The starting design is a helical minibinder of 92 residues, modelled against the probable deoxycytidylate deaminase of Caenorhabditis elegans. All structures and outcomes here are computed predictions, with nothing measured.

Target: MVPPITSDEFCETSGCFGDSANLHTTLERLKININSDAKKLVDTNGDLKKHQRFLRIAKVTSLRSKDPNTQVGCVIVDKDNCIVSVGYNGFPIGVDDDVFRWDKEDPEDNKHLYVVHAEMNAIINKRCTTLHDCTVYVTLFPCNKCAQMLIQSRVKKVYFLENRDELAFRASKKMLDHARLPYEQIVMPQEAYVIEL

Starting binder: SAIAVLRAIFDLIYEVIFDAYDMFGRQGNGEGAEDLARFLVEAARVDENMGDYDAVERFFDEFERYLAEHAPQHLERLRRMRRAFRRFRANN

Predicted structure:
């Protein structure tokens, strides 16, 4: 999905039309508008590339999850784009994977009762005193409980790869909208590549 | 594409960092995790400008020294990634 146009949009300068070197000024303005559009695309692509990079990192950490059905990864960065935490979904520390099952067939063994979400693990394991104004990158849109924690952590914005149309996620969206915590879905390039090591 | 190859190499570097990271506690919450958190930040910074091949080589130098001392079981994985990078560099 293409991000919406933001406050970073280049302002038009109308005063350039009065100059005596109109052809040269026009070419420099067209070059600036082409380069401004290219700079806007590069700056938008630069920002997009940054978001894609952190979401790639979130995706990589998600692969550490032992959940057979839903692997989620989360990366939190500060205002300087330094990573202050990562997390993936899994059972709590000391909760044995051999005792607690990932199988959803038994109501009392339902993994959803015991699994700590990627966002929660990232929040708990942060390497900073506060997540205020941090940016969150998560591979799956936050569920309602994680949205509560992200709001209370005062993070600035949430970027995500995938969403689900389920009650918990709709509740999450409602909460985030009311709290005025912005979120945005990022589209990743669909490239398959193989590296020979 | 050339960019896709470099991205794949960096994705594998992140896997090595996260594997070493978990050695210091579940999801990197142990005492040794600060060093690996710094390497994660540095890897992401170098990933931002992968065309700076000297910066990529300096990252490999520093991270190889770290793994050799603190997590040698992962050193050969990193060296394979470095060789893949050097093959890419030689062809581009």
């Amino acid at each position: 999905m293409v991000p919406p146009i933001t406050s970073d949009e280049f302002c038009e300068t109308s005063g350039c039309f009065g100059d005596s070197a109109n052809l040269h000024t026009t070419l420099e303005r067209l070059k600036i508008n082409i380069n401004s559009d290219a700079k806007k695309l590069v700056d938008t692509n630069g920002d997009l590339k940054k978001h894609q990079r952190f979401l790639r990192i979130a995706k990589v950490t998600s692969l550490r999850s032992k959940d057979p059905n839903t692997q989620v990864g989360c990366v939190i960065v500060d205002k300087d784009n330094c990573i202050v935490s990562v997390g993936y979904n899994g059972f709590p520390i000391g909760v044995d994977d051999d005792v607690f099952r990932w199988d959803k067939e038994d109501p009392e063994d339902n993994k959803h009762l015991y699994v700590v979400h990627a966002e929660m693990n990232a929040i708990i394991n942060k390497r900073c005193t506060t997540l205020h104004d941090c940016t969150v990158y998560v591979t799956l849109f936050p569920c309602n409980k994680c949205a509560q924690m992200l709001i209370q952590s005062r993070v600035k914005k949430v970027y995500f790869l995938e969403n689900r149309d389920e009650l918990a996620f709709r509740a999450s969206k409602k909460m985030l909208d009311h709290a005025r915590l912005p979120y945005e879905q990022i589209v990743m390039p669909q490239e398959a590549y193989v590296i020979e090591l | 594409s050339a960019i896709a190859v470099l991205r794949a190499i960096f994705d594998l570097i992140y896997e090595v960092i996260f594997d070493a990271y978990d050695m210091f506690g579940r999801q990197g919450n142990g005492e040794g995790a600060e060093d690996l958190a710094r390497f994660l930040v540095e890897a992401a910074r170098v990933d931002e400008n992968m065309g700076d091949y000297d910066a990529v080589e300096r990252f490999f130098d520093e991270f190889e020294r770290y793994l050799a001392e603190h997590a040698p079981q992962h050193l050969e994985r990193l060296r394979r990634m470095r060789r893949a990078f050097r093959r890419f560099r030689a062809n581009n």

Helix 1 of the binder supplies most of the interface. Its Tyr14, Phe18 and Tyr21 cover a hydrophobic patch around target Ile57, Val60 and Val86, while its Asp11 pairs with target Arg56, and its Asp19 and Asp22 with target Arg64. Helix 2 rests against target Ile83 and Arg53, and helix 4 reaches the target's C-terminal tail. Each candidate mutates the incumbent, the best binder so far.

Q: How does Phe10→Gln + Tyr21→Ile + Arg26→Ile fare?

A: It ranks far lower than the start and cannot be placed reliably. Binder Tyr21 lies against target Val86 in the incumbent, whereas the other two residues only graze the target. Losing that ring is a plausible cause, though the mutations are not separated.

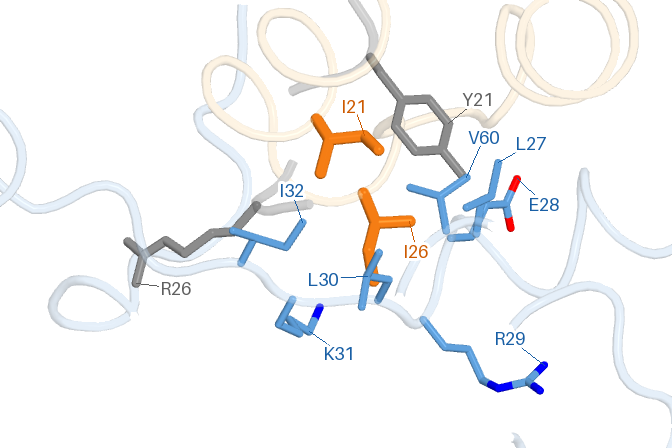
Arg26→Ile and Tyr21→Ile with target Leu27 through Ile32 and Val60; old side chains are gray, new ones orange and target residues blue. These views use one predicted model apiece and draw its polar contacts as dashes; the discussion ignores those that don't recur across predictions.

Q: What does Arg7→Ile do?

A: It ranks about the same and is not kept. Isoleucine still touches target Arg56 and removes a nearby like charge, but gives up a backbone hydrogen bond there and a salt bridge to target Glu191. The pose shifts, and gains and losses may cancel.

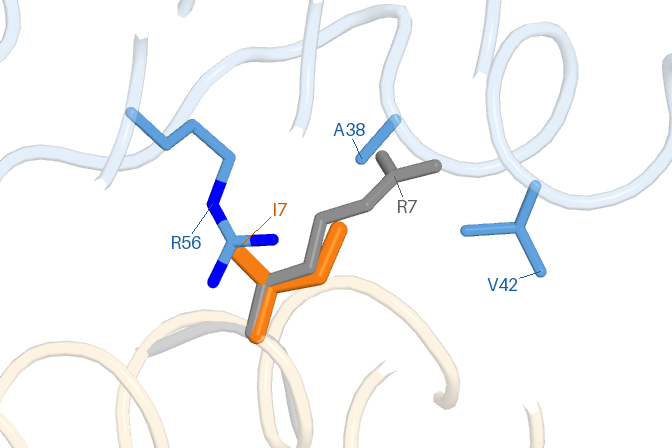
Arg7→Ile with target Ala38, Val42 and Arg56.

Q: What about Ala44→Leu?

A: Predicted affinity is far lower. The alanine just brushes target Arg53, Ile57 and Ile83, and with leucine no dependable pose emerges. There may be too little room here for a larger side chain.

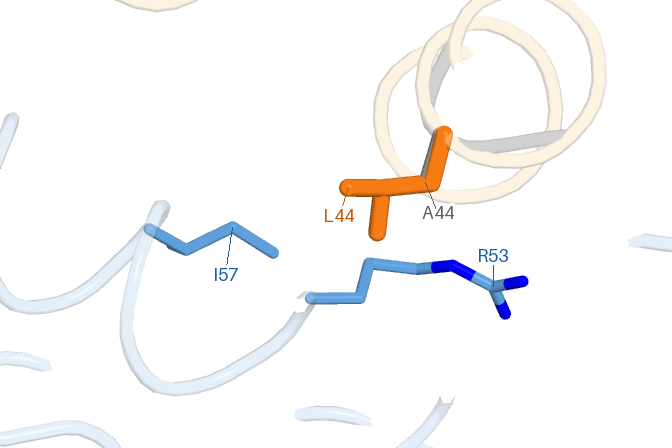
Ala44→Leu with target Arg53 and Ile57.

Q: Where does Asp22→Trp + Leu40→Trp + Ala84→Leu rank?

A: Far lower, with its placement uncertain. Tryptophan cannot reproduce the carboxylate that links binder Asp22 to target Arg64 and Tyr88. Added bulk at position 40, beside target Ile83, or at 84, near the target's tail, could also interfere.

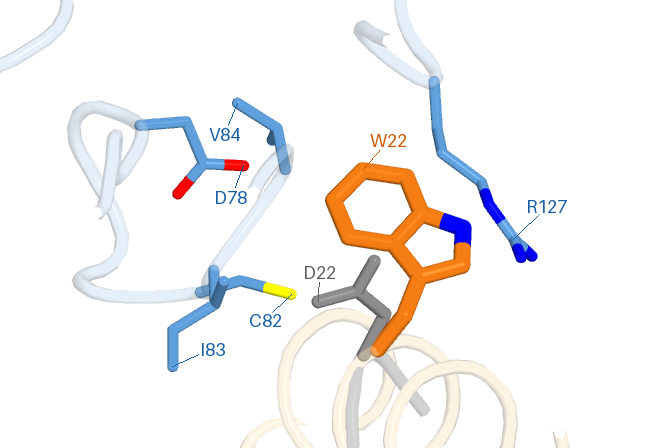
Asp22→Trp with target Asp78, Cys82, Ile83, Val84 and Arg127.

Q: What follows from Arg7→Ile + Phe18→Ile + Asp19→Ser?

A: The combination is expected to hurt greatly, and yields no trustworthy pose. Binder Phe18 normally spans target Ile57, Val60, Thr61, Arg64 and Val86, and binder Asp19 pairs with that same arginine. Shrinking one while neutralizing the other may weaken this region too much.

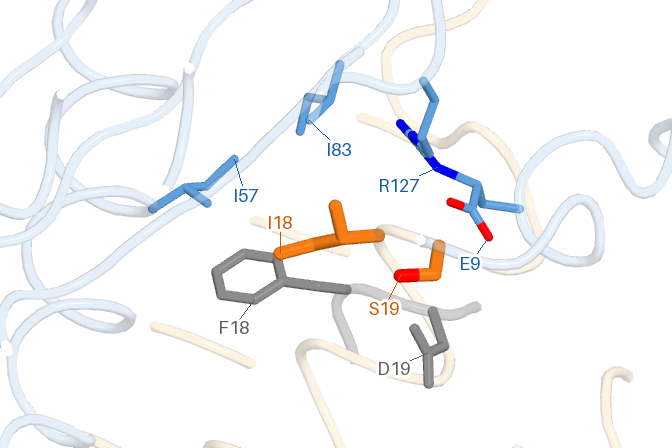
Phe18→Ile and Asp19→Ser with target Glu9, Ile57, Ile83 and Arg127.

Q: How does Arg7→Ile + Ala37→Leu compare?

A: It is superior by the score and becomes the incumbent. Where alanine hardly reaches target Arg127, leucine packs against both it and target Val84, in a shifted pose. Binder Ile7 rests on target Arg56. Since Arg7→Ile alone changes little, the new leucine packing probably supplies the gain, perhaps in concert with it.

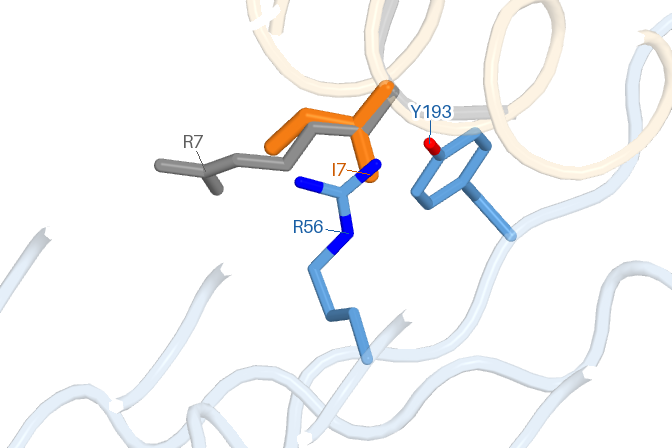
Arg7→Ile with target Arg56 and Tyr193.

Q: What is the effect of Ala4→Leu + Phe10→Tyr + Glu15→Gln?

A: Predicted affinity is lower. Position 4 trades target Tyr193 for Glu191 and Val194, the tyrosine reaches target Ile57 and Val60, and the glutamine meets target Phe17. As the binder shifts, however, its Ala8 leaves target Tyr193 and Ile195, and its Asp11 loses the salt bridge to target Arg56. These losses seem to outweigh the new packing.

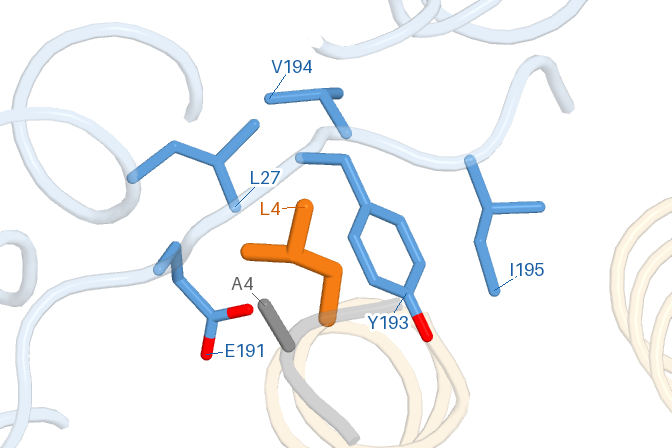
Ala4→Leu with target Leu27, Glu191, Tyr193, Val194 and Ile195.

Q: And Tyr14→Trp + Arg26→Met?

A: This candidate is far inferior by the score, and its binding mode is unresolved. In the incumbent, Tyr14 sits on target Ile57 and Val60, while Arg26 has no stable partner. The larger indole may fit poorly, but neither mutation is tested alone.

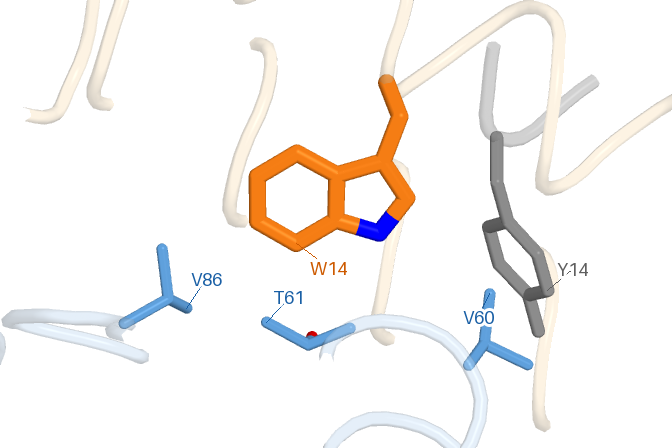
Tyr14→Trp with target Val60, Thr61 and Val86.

Q: How does Val41→Met fare?

A: It ranks far lower. Valine contacts target Cys82 and Ile83, and methionine retains only Cys82. The binder also moves, pulling its Ile7 off target Arg56 and its Ala8 off target Tyr193 and Ile195. The cost may therefore lie partly in helix 1, away from the mutation.

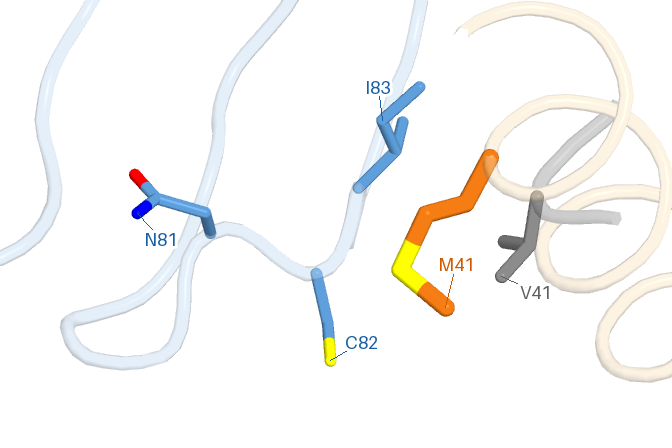
Val41→Met with target Asn81, Cys82 and Ile83.

Q: What does Phe18→Ile do by itself?

A: It is expected to help, and is carried forward. Isoleucine keeps target Thr61, Arg64 and Val86 but releases Ile57 and Val60. Binder Leu40 now reaches target Ile57, and binder Asp19 packs against target Arg64, suggesting that a smaller side chain lets the helices settle. The earlier candidate containing Phe18→Ile may thus suffer from Asp19→Ser, or from lacking Leu37.

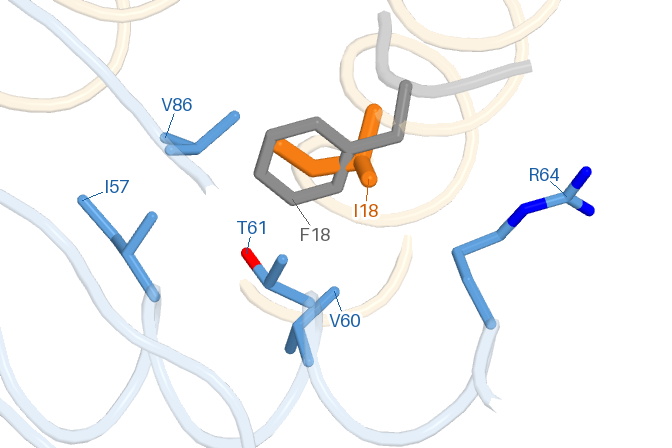
Phe18→Ile with target Ile57, Val60, Thr61, Arg64 and Val86.

Q: What happens with Tyr21→Gln?

A: Predicted affinity is much lower, and no convincing pose remains. A flexible, polar amide presumably cannot replace the ring lying on target Val86. Together with the earlier candidate carrying Tyr21→Ile, this suggests a preference for an aromatic face.

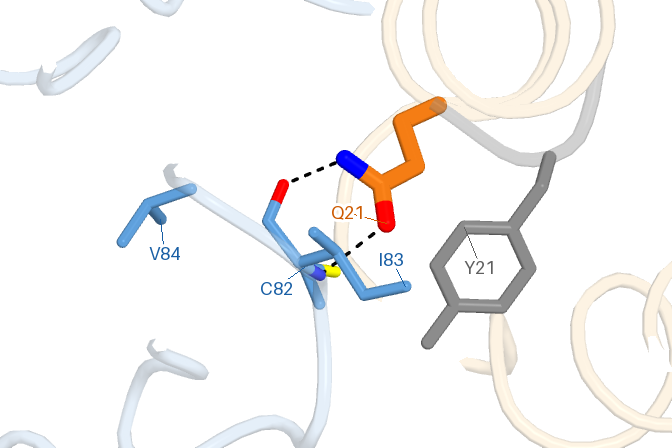
Tyr21→Gln with target Cys82, Ile83 and Val84.

Q: Where does Val41→Tyr rank?

A: About level with the incumbent, which stays. Tyrosine keeps target Cys82 and exchanges Ile83 for Asn81. The beginning of helix 1 loses contacts with target Arg56, Tyr193 and Ile195 but finds Phe17 and His24, possibly in compensation. Tyrosine and methionine both add bulk and lose Ile83, so neither fact explains their different outcomes.

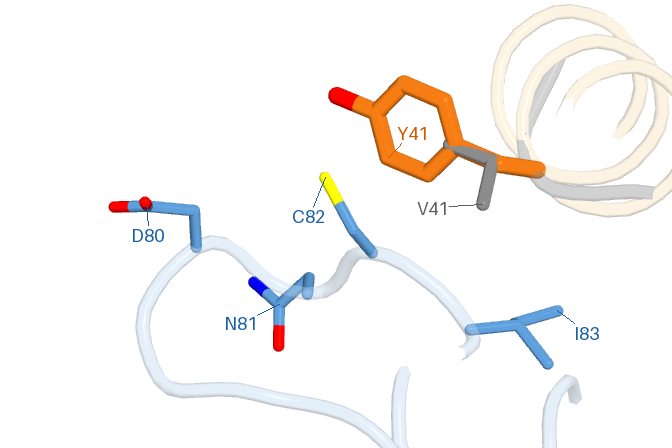
Val41→Tyr with target Asp80, Asn81, Cys82 and Ile83.

Q: What comes of Ile7→Glu + Glu15→Phe + Asp47→Glu?

A: It is far inferior by the score and binds in a different modelled pose. Position 7 leaves target Arg56 and ends up near the like charge of target Asp43. Position 15 moves from target Val60 to Gln190 and Glu191, and position 47 pairs with target Lys49 and Arg53 instead of Arg56. With so much rearranged, no single mutation can be blamed.

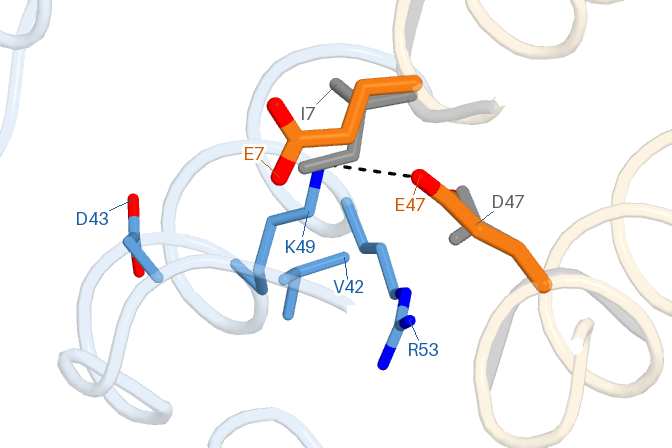
Ile7→Glu and Asp47→Glu with target Val42, Asp43, Lys49 and Arg53.

Q: How does Gly25→Arg + Val41→Asn + Asp47→Glu compare?

A: It ranks higher and becomes the incumbent. Asparagine preserves valine's packing on target Cys82 and Ile83 and adds a hydrogen bond to the Ile83 backbone. The longer glutamate forms salt bridges with target Arg53 and Arg56, where aspartate bridges only to Arg56. Binder Arg25 merely skims target Tyr88, Ile93 and Asn125. The new polar links plausibly outweigh the losses, which include the salt bridge from binder Asp22 to target Arg64, but the credit belongs to the set.

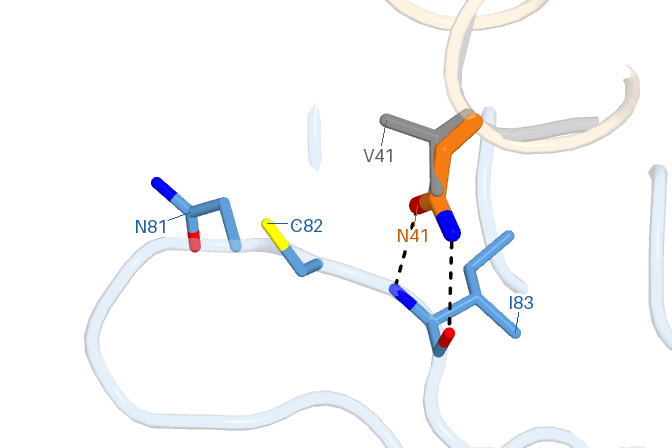
Val41→Asn with target Asn81, Cys82 and Ile83.

The best design overall carries Arg7→Ile + Phe18→Ile + Gly25→Arg + Ala37→Leu + Val41→Asn + Asp47→Glu. It ranks far higher than the start, and its interface is predicted with confidence.

Final binder: SAIAVLIAIFDLIYEVIIDAYDMFRRQGNGEGAEDLLRFLNEAARVEENMGDYDAVERFFDEFERYLAEHAPQHLERLRRMRRAFRRFRANN

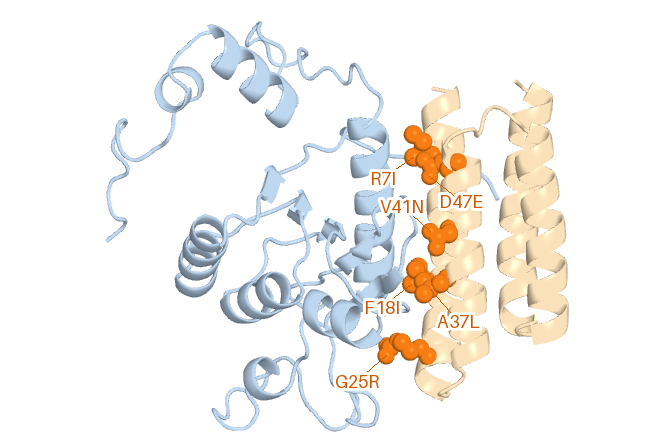
The final complex, with the target pale blue, the binder pale orange and side chains that differ from the start as orange spheres.

Against this target, the predictions favor closely fitted hydrophobic side chains bordered by acids. On binder helix 1, that means tyrosines at 14 and 21 for target Ile57 and Val86, a compact isoleucine at 18, and aspartates at 11, 19 and 22 for target Arg56, Arg64 and Tyr88, respectively. On helix 2, they favor leucine at 37 against target Val84 and Arg127, leucine at 40 against target Ile57 and Ile83, and a small residue at 44. At least in combination with Arg25, they also favor asparagine at 41 for the target's loop backbone and glutamate at 47 for target Arg53 and Arg56.

They argue against leucine at 44, methionine at 41 and removing the ring at 21. Less directly, they discourage tryptophan at 14, 22 or 40, losing the acid at 19, and combinations that gain contacts by dragging helix 1 off target Arg56.